The patch of target surface considered here poses a chemical problem: it is greasy, but it is not simple. Its centre is a loop, M27-P28-L29-P30-S31, whose side chains are mostly nonpolar and whose two prolines have no backbone N-H to offer. Around it lie the helix residues V22, Q23, L25 and S26, the strand residues V33 and M35, and a second short loop at G37 and P38. The only charge close by on the helices is K69. A binder must therefore cover oily side chains while still satisfying the exposed polar backbone between them.

The target is a NIPSNAP domain-containing protein from Chloroflexota, and the sequence may be only one domain of it.

Target sequence: MLFMLKETWPTKSSVDVGKVAVQILSMPLPSYVKMYGPFVTLGGDGIKVYTVYDAEKGHEEEWHKELMKQQAEHFGIEGFKSSVEVVLSVQDALPLVGLSL

The binder is an antibody Fv, a paired VH and VL. Residues are numbered sequentially along each chain, not by an antibody scheme.

Starting VH and VL: VH: EVQLQESGPSLVKPSQTLSLTCSVTGDLVSSGVWSWIRKFPGNKLEYMGYISSDGRTYYHPSLKSRISITRDTSKNQYYLQLNSVTTEDTATYYCASMETLVWGAGTTVTVSS VL: DIVLTQSPATLSVTPGDSVSLSCRASQSVSFILHWYQQKSHESPRLLIKYASILESGIPSRFSGSGSGTDFTLSINSVETEDFGMYFCQQQNQVPVTFGGGTKLEIK

Predicted starting complex, target first:
Amino acid sequence: MLFMLKETWPTKSSVDVGKVAVQILSMPLPSYVKMYGPFVTLGGDGIKVYTVYDAEKGHEEEWHKELMKQQAEHFGIEGFKSSVEVVLSVQDALPLVGLSL
Amino acid sequence: EVQLQESGPSLVKPSQTLSLTCSVTGDLVSSGVWSWIRKFPGNKLEYMGYISSDGRTYYHPSLKSRISITRDTSKNQYYLQLNSVTTEDTATYYCASMETLVWGAGTTVTVSS
Amino acid sequence: DIVLTQSPATLSVTPGDSVSLSCRASQSVSFILHWYQQKSHESPRLLIKYASILESGIPSRFSGSGSGTDFTLSINSVETEDFGMYFCQQQNQVPVTFGGGTKLEIK
């Protein structure tokens, strides 16, 4: 199952976000999760980061809870926002509209 | 300034339990992620496992049946137990912080009759 | 398990030479790769964290680059105190793994 994590914050909050990032990154990923990214872009309103996680079958709920826990570590950081979405690969999405690769 | 120091026996007999202590200064064991690593003769490093700030542990699969990592937050220490040791467990053992990447001085343990 | 392959196994140089040490991962470790120096009878000393960030107190002649699977530690103008062992470590995914090391020795 693919999870898309989007994080945004104003540039002035980057030191506080960085402290949480070190805490999170010190914990290696479990063997049932692969990470793609993180990918960073700079906008007029701050920093945006996109990360995709691929959790193996049978570990989807466990990984979703872990992602939510990690996002909760940012509570109190001014202007920090995050969202987690379940997304599909193009291979899984195309059949829903009667197409294939 | 985080500092870590290993202590324990330098000689352990085969089939016994190896027990090591890591004493931490400059940080709280309750708030970090703390690991054990060993270096074999021949300079090969093996990551053994860790204990997280909430007390959860990870163990390397090859050691899972005989390793235990515990902590005592009141003493600011964490511990390694390795059961049923053989001569292949002869190594220099290090404790380390996974957050700051600081290592202890290391303690050499020989497993021999 | 993610295998880290360091090359060369031994690098013989004269002080003042500039060198590059390679660490290659069997699969992506993103940027979560660290470099250590270990001299005889000492504990490992962190040089570079997260592929490219110089640790505080480490001389600026050390630098790191790379992401994903290919990483390089560079030493600009090797000094006599730089001789010893160099290890890479990935901390991206369990089990955490180390490279086999590169020995930097005087020619």
């Amino acid at each position: 199952m693919l999870f898309m994590l989007k994080e945004t914050w104003p540039t002035k909050s980057s030191v506080d976000v960085g402290k949480v990032a070190v805490q999170i990154l010190s914990m290696p990923l479990p063997s049932y999760v692969k990470m793609y990214g993180p990918f960073v872009t700079l906008g007029g309103d701050g920093i945006k980061v996109y990360t995709v996680y691929d959790a193996e079958k049978g570990h989807e709920e466990e990984w979703h809870k872990e992602l939510m826990k990690q996002q909760a570590e940012h509570f109190g950081i001014e202007g920090f926002k995050s969202s987690v979405e379940v997304v599909l690969s193009v291979q899984d999405a195309l059949p829903l509209v009667g197409l294939s690769l | 300034e985080v500092q870590l120091q290993e202590s324990g026996p330098s000689l352990v007999k085969p089939s016994q339990t190896l027990s090591l202590t890591c004493s931490v200064t400059g940080d709280l064991v309750s708030s970090g992620v703390w690991s054990w690593i060993r270096k074999f003769p021949g300079n090969k490093l093996e990551y053994m496992g860790y204990i997280s700030s909430d007390g959860r542990t990870y163990y390397h699969p090859s050691l899972k049946s005989r390793i235990s990592i515990t902590r005592d937050t009141s003493k600011n220490q964490y511990y390694l137990q390795l059961n049923s040791v053989t001569t292949e467990d002869t190594a220099t053992y290090y404790c380390a912080s996974m957050e700051t990447l600081v290592w202890g001085a290391g303690t050499t343990v020989t497993v021999s009759s | 398990d993610i295998v880290l392959t360091q090359s060369p196994a031994t690098l013989s140089v004269t002080p003042g030479d500039s060198v590059s040490l390679s660490c290659r991962a069997s699969q992506s470790v993103s940027f979560i790769l660290h470099w250590y120096q270990q001299k005889s009878h000492e504990s490992p000393r962190l040089l570079i964290k997260y592929a490219s960030i110089l640790e505080s107190g480490i001389p600026s002649r050390f630098s790191g680059s790379g992401s994903g699977t290919d990483f390089t530690l560079s030493i600009n103008s090797v000094e006599t105190e730089d001789f010893g062992m160099y290890f890479c470590q990935q901390q991206n995914q369990v089990p955490v793994t180390f490279g086999g090391g590169t020995k930097l020795e005087i020619k």

Every structure and every verdict on binding described here is computed; none has been measured. In the starting model, VH lies over S26, M27 and P28, mainly through V33, Y50, S52 and M98, while E99 touches S26 and R56 sits near the like-charged K69. VL covers the rest: F31 and Y50 rest on L25, and the third loop, from Q91 to V96, runs along the target's 26-33 stretch. Each round below is compared with the parent sequence, the best design so far.

The first round makes the substitution Q91L in the third CDR loop of VL. In the parent, the Q91 side chain hydrogen-bonds to the backbone of the target's S26. From what the model says, Q91L likely has no real effect on binding, and the parent stays as it was. The leucine gives up the hydrogen bond and lies against P28 instead. Plausibly, the nonpolar contact repays what the lost polar one cost.

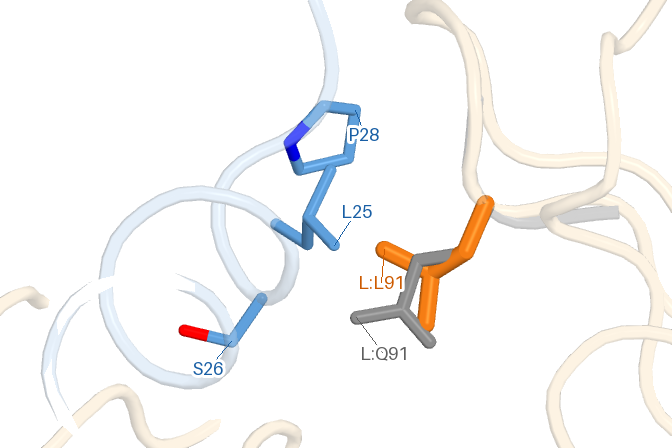
Close-up of VL Q91L with target residues L25, S26 and P28, showing the old side chain in gray, the new one in orange and the target in blue. Each close-up shows one of several predicted models, with close polar atoms joined by dashes; the text goes by what most predictions agree on, which may be fewer bonds.

The second round turns to the first CDR loop of VL with I32A. I32 makes only slight contact with the target's L25 and M35. The predicted binding call is weakened relative to the parent sequence, which is kept. A32 has no lasting contact with the target, and two neighbours also let go: VH E99 leaves S26, and VL S30 loses its hydrogen bond to the backbone of G37. A likely reason is that alanine is too small to fill the space isoleucine held.

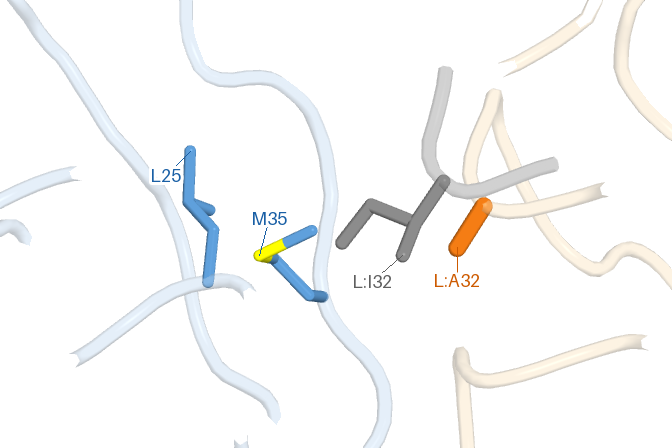
Close-up of VL I32A with target residues L25 and M35.

Next comes Q93W, again in the third VL loop. Q93 does double duty in the parent, touching L29 and S31 while its side chain hydrogen-bonds to the backbone of P30 and V33. For the Q93W variant, the interface with the target is predicted to bind worse, and the parent stands. W93 spreads over L29, P30, S31 and V33 but makes neither hydrogen bond. Elsewhere, VH S53 gains a hydrogen bond to Q23, while VH Y50 and S52 come away from M27 and VL S30 loses G37. The bulk of tryptophan may be shifting the rest of the interface.

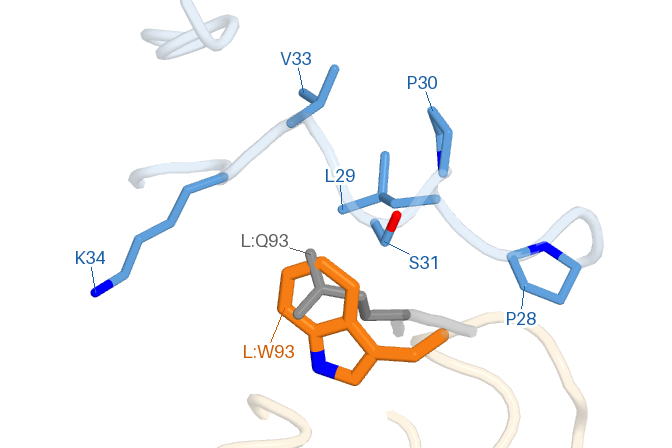
Close-up of VL Q93W with target residues P28, L29, P30, S31, V33 and K34.

The neighbouring residue is changed in the fourth round, V94L. V94 rests on P28 and P30, and its backbone pairs with the backbone of L29. The substitution appears to be neutral in the model, so it is not carried forward. L94 keeps the backbone pairing and the contact with P28 but no longer rests on P30. One aliphatic side chain has replaced another, which probably explains why so little changes.

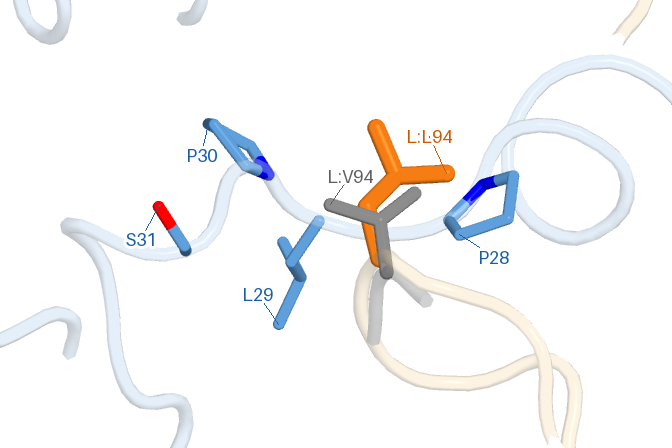
Close-up of VL V94L with target residues P28, L29, P30 and S31.

The fifth round joins two substitutions, VH Y50R + VL Y50L. These are different residues that share a number: VH Y50, in the second heavy-chain loop, covers M27 and P28, whereas VL Y50, in the second light-chain loop, lies on L25. From what the model says, the pair likely diminishes binding, and by a large margin; the parent is retained. Neither new side chain is placed reliably, so no contacts can be read. Swapping an aromatic ring for a charged chain over M27 and P28 is a reasonable suspect, but the two changes cannot be separated.

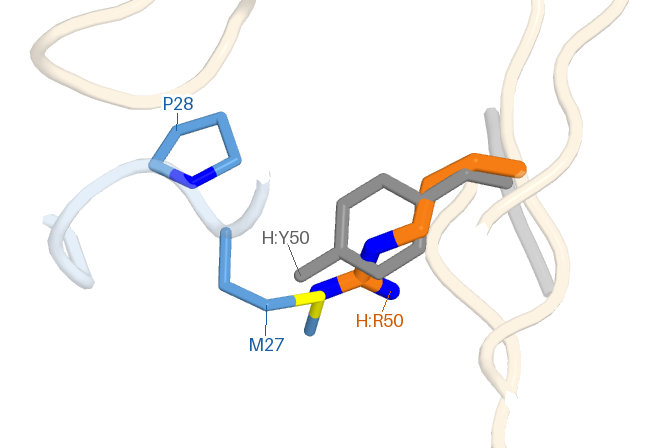
Close-up of VH Y50R with target residues M27 and P28.

In the sixth round, VH M98H alters the third heavy-chain loop. M98 is in contact with S26 and P28. The predicted binding call is strongly weakened relative to the parent sequence, which remains in place. The model gives no dependable position for H98, so the contacts do not explain the size of the loss.

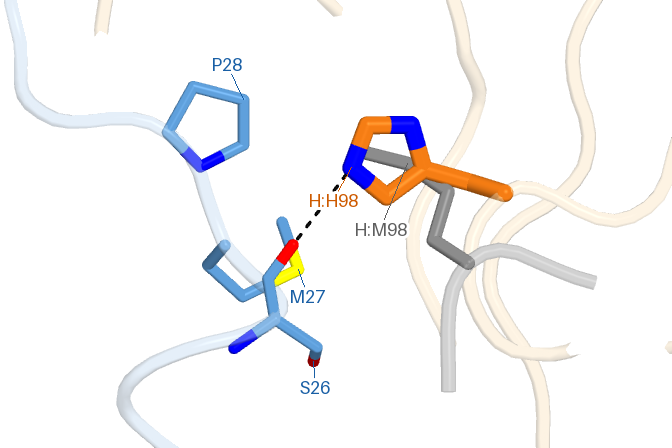
Close-up of VH M98H with target residues S26, M27 and P28.

The seventh round returns to VL Y50, this time alone, with Y50R. The tyrosine rests on L25. For the Y50R variant, the interface is predicted to bind better, and this design becomes the new parent. R50 leaves L25 and lies against V22. Arginine's long, flexible chain may simply reach a part of the helix that tyrosine does not.

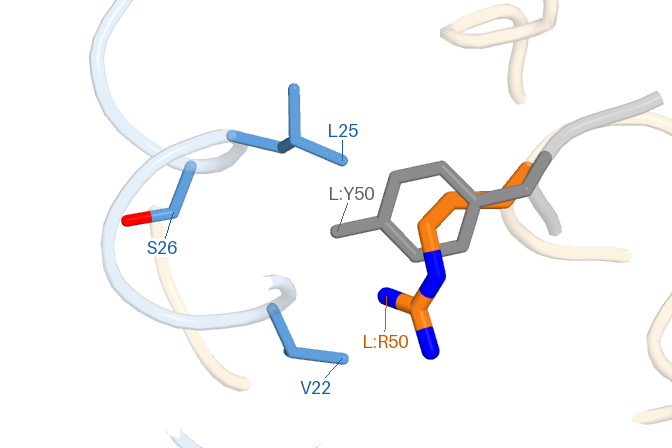
Close-up of VL Y50R with target residues V22, L25 and S26.

VH position 98 is tried again in the eighth round, as M98Q. In the new parent, M98 touches only P28. The substitution appears to boost binding in the model, and it is carried forward. Q98 sits against S26 and its side chain hydrogen-bonds to that residue's backbone. Trading a nonpolar contact for a polar one that meets an exposed backbone group is the likely gain.

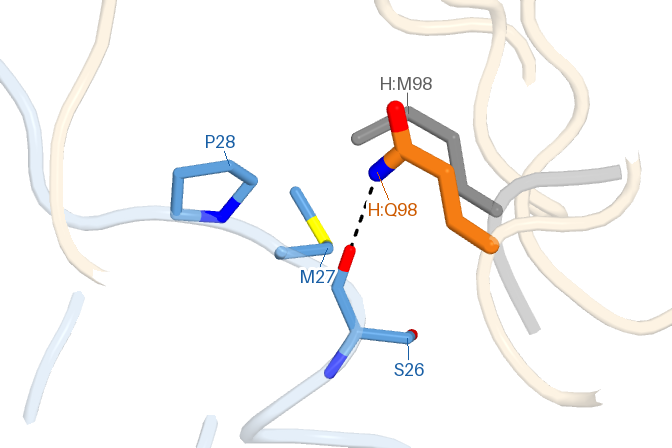
Close-up of VH M98Q with target residues S26, M27 and P28.

The ninth round pairs two neighbours in the third VL loop, Q93W + V94I. As before, Q93 touches L29 and S31 and bonds to the backbone of P30 and V33, while V94 covers P28 and P30 and pairs with the backbone of L29. From what the model says, the pair likely diminishes binding severely, and the parent is unchanged. Neither side chain is placed with confidence. Two larger side chains side by side may crowd the loop, though the share due to V94I is unknown.

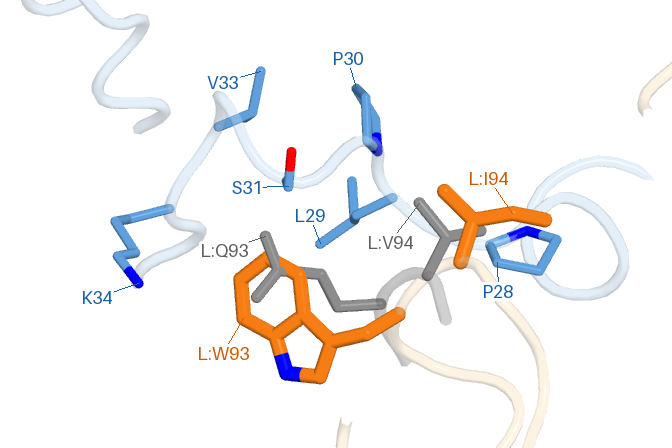
Close-up of VL Q93W + V94I with target residues P28, L29, P30, S31, V33 and K34.

The tenth round combines VH E99L + VL N92L, one from each chain's third loop. E99 touches S26; N92 meets the target only through its backbone, which pairs with that of L29. The predicted binding call is improved relative to the parent sequence, and the double variant takes over as parent. L99 now covers V22, Q23 and S26. L92 keeps the backbone pairing and adds side-chain contact with L29 and M35. Both changes put a nonpolar side chain near nonpolar target residues, which probably helps, but this round cannot divide the credit.

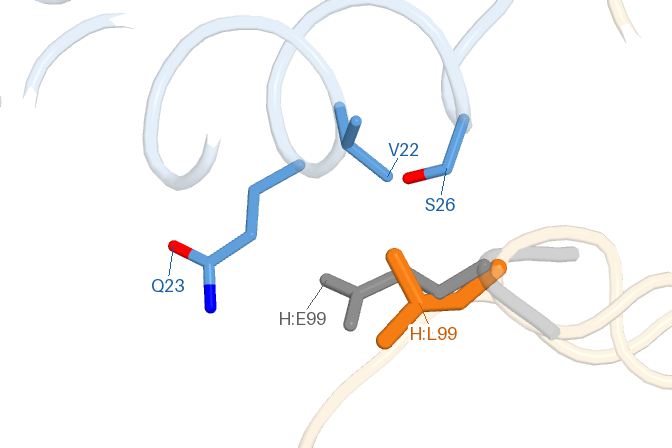
Close-up of VH E99L with target residues V22, Q23 and S26.

The eleventh round probes one half of that pair with VL L92T. L92 holds L29 by backbone pairing and touches L29 and M35 with its side chain. For the L92T variant, the interface is predicted to bind far worse, and the parent is kept. T92 retains the backbone pairing but loses the side-chain contacts, while V94 picks up S31. The smaller, more polar threonine probably cannot replace leucine's nonpolar cover.

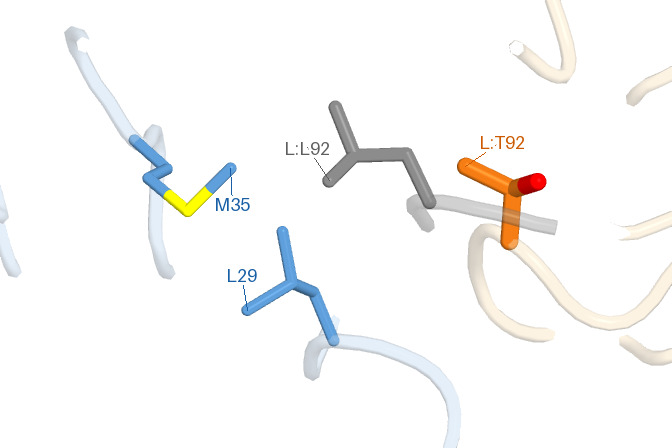
Close-up of VL L92T with target residues L29 and M35.

The twelfth round repeats VL I32A in the improved background, where I32 rests on L25. The substitution appears to compromise binding in the model, and the parent stays. A32 again makes no lasting contact, although V94 gains S31. As before, the lost side-chain volume is the simplest explanation.

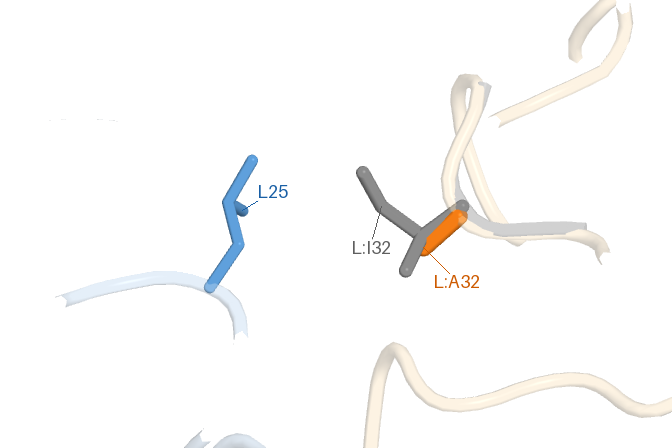
Close-up of VL I32A with target residue L25.

Next is VL S30Q, in the first light-chain loop. The small S30 side chain hydrogen-bonds to the backbone of G37. From what the model says, S30Q likely diminishes binding, and it is set aside. Q30 keeps that hydrogen bond and adds contact with M35, but F31 comes off P38 and L92 comes off M35. The longer side chain seems to displace its neighbours.

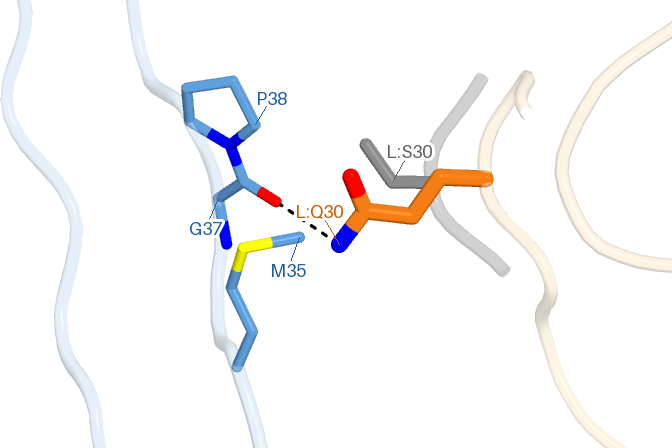
Close-up of VL S30Q with target residues M35, G37 and P38.

The fourteenth round sets VH Y50H beside VL S30R. Y50 covers M27 and P28, and S30 bonds to the backbone of G37. The predicted binding call is greatly weakened relative to the parent sequence, which is retained. H50 scarcely meets P28. R30 touches M35 and P38 but drops the G37 bond. VH V33 and Q98 lose contacts with S26, and F31 leaves P38, while V94 gains S31. Histidine's smaller ring may cover the surface less well than tyrosine's, but the two effects remain mixed.

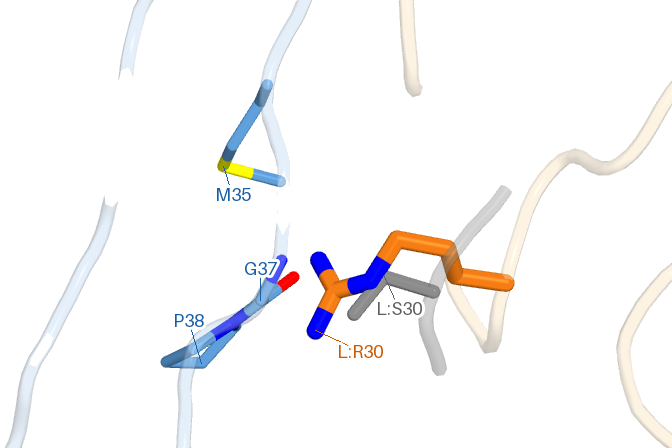
Close-up of VL S30R with target residues M35, G37 and P38.

The fifteenth round joins VH L99R + VL Q91E. L99 covers V22, Q23 and S26; Q91 hydrogen-bonds to the backbone of S26. For this double variant, the interface is predicted to bind worse, and the parent holds. R99 only grazes its three former partners, and E91 does the same with L25, S26 and P28. Placing charge against a largely uncharged surface is a likely cost, though neither change can be blamed alone.

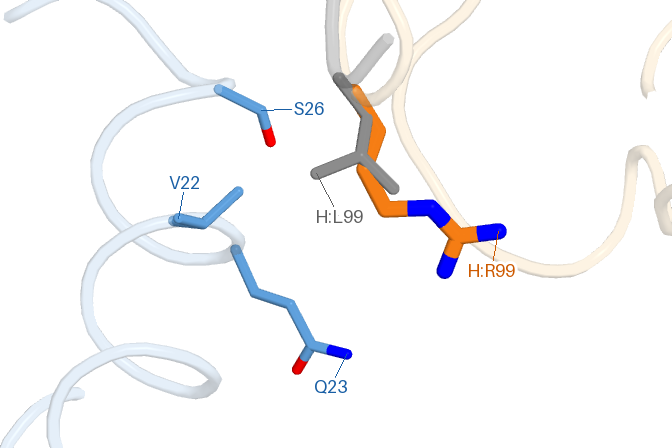
Close-up of VH L99R with target residues V22, Q23 and S26.

The sixteenth round makes VL Q27E, in the first light-chain loop. Q27 has no lasting contact with the target. The substitution appears to be neutral in the model, and the parent is not replaced. E27 does form a salt bridge with the target's K34. Perhaps the attraction is offset by the cost of stripping water from both charges.

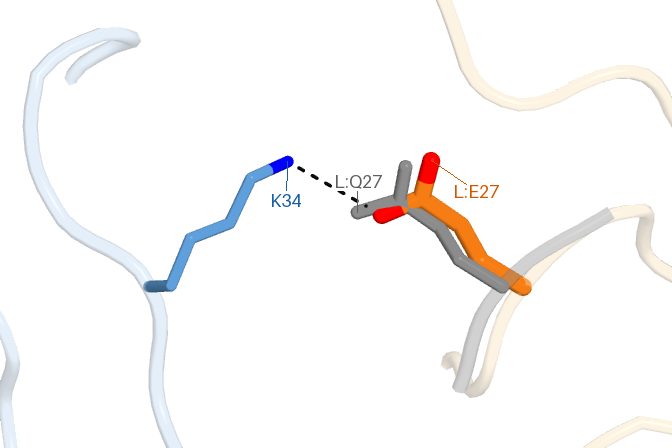
Close-up of VL Q27E with target residue K34.

The best design is therefore the parent left by the tenth round, which carries VL Y50R, VH M98Q, VH E99L and VL N92L. It is predicted to bind far better than the starting antibody.

Final VH and VL: VH: EVQLQESGPSLVKPSQTLSLTCSVTGDLVSSGVWSWIRKFPGNKLEYMGYISSDGRTYYHPSLKSRISITRDTSKNQYYLQLNSVTTEDTATYYCASQLTLVWGAGTTVTVSS VL: DIVLTQSPATLSVTPGDSVSLSCRASQSVSFILHWYQQKSHESPRLLIKRASILESGIPSRFSGSGSGTDFTLSINSVETEDFGMYFCQQQLQVPVTFGGGTKLEIK

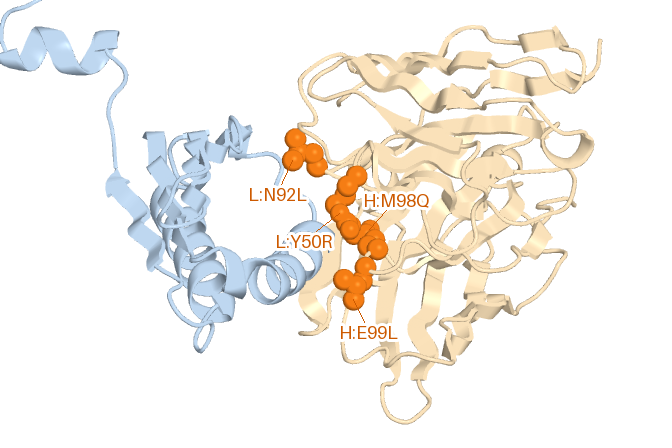
The whole final complex, with the target in pale blue, the binder in pale orange and the side chains that differ from the start as orange spheres.

What this target wants, as far as the predictions go, is nonpolar cover with a few well-placed hydrogen bonds. On VL, position 92 favors leucine over L29 and M35, and threonine is a poor substitute. Position 32 needs more bulk than alanine, a result seen in two backgrounds. Position 93 favors glutamine, which bonds to the backbone of P30 and V33; tryptophan is best avoided. Position 30 favors the small serine beside G37, with glutamine worse and arginine suspect because it was tried only in company. Position 50 favors arginine over tyrosine. Positions 91 and 94 look tolerant, since leucine is neutral at each, though glutamate at 91 and isoleucine at 94 appear only within losing pairs.

On VH, position 98 favors glutamine bonded to the backbone of S26, while histidine is strongly disfavored; polarity alone is not enough. Position 99 probably wants leucine over V22, Q23 and S26 rather than a charged side chain, but every test there was paired with another change. Tyrosine at position 50 looks valuable over M27 and P28, with the same reservation. Finally, a new contact is no guarantee of gain: the salt bridge to K34 brings no predicted benefit, and larger side chains at VL 30 and 93 gain contacts of their own while the interface as a whole is predicted to weaken.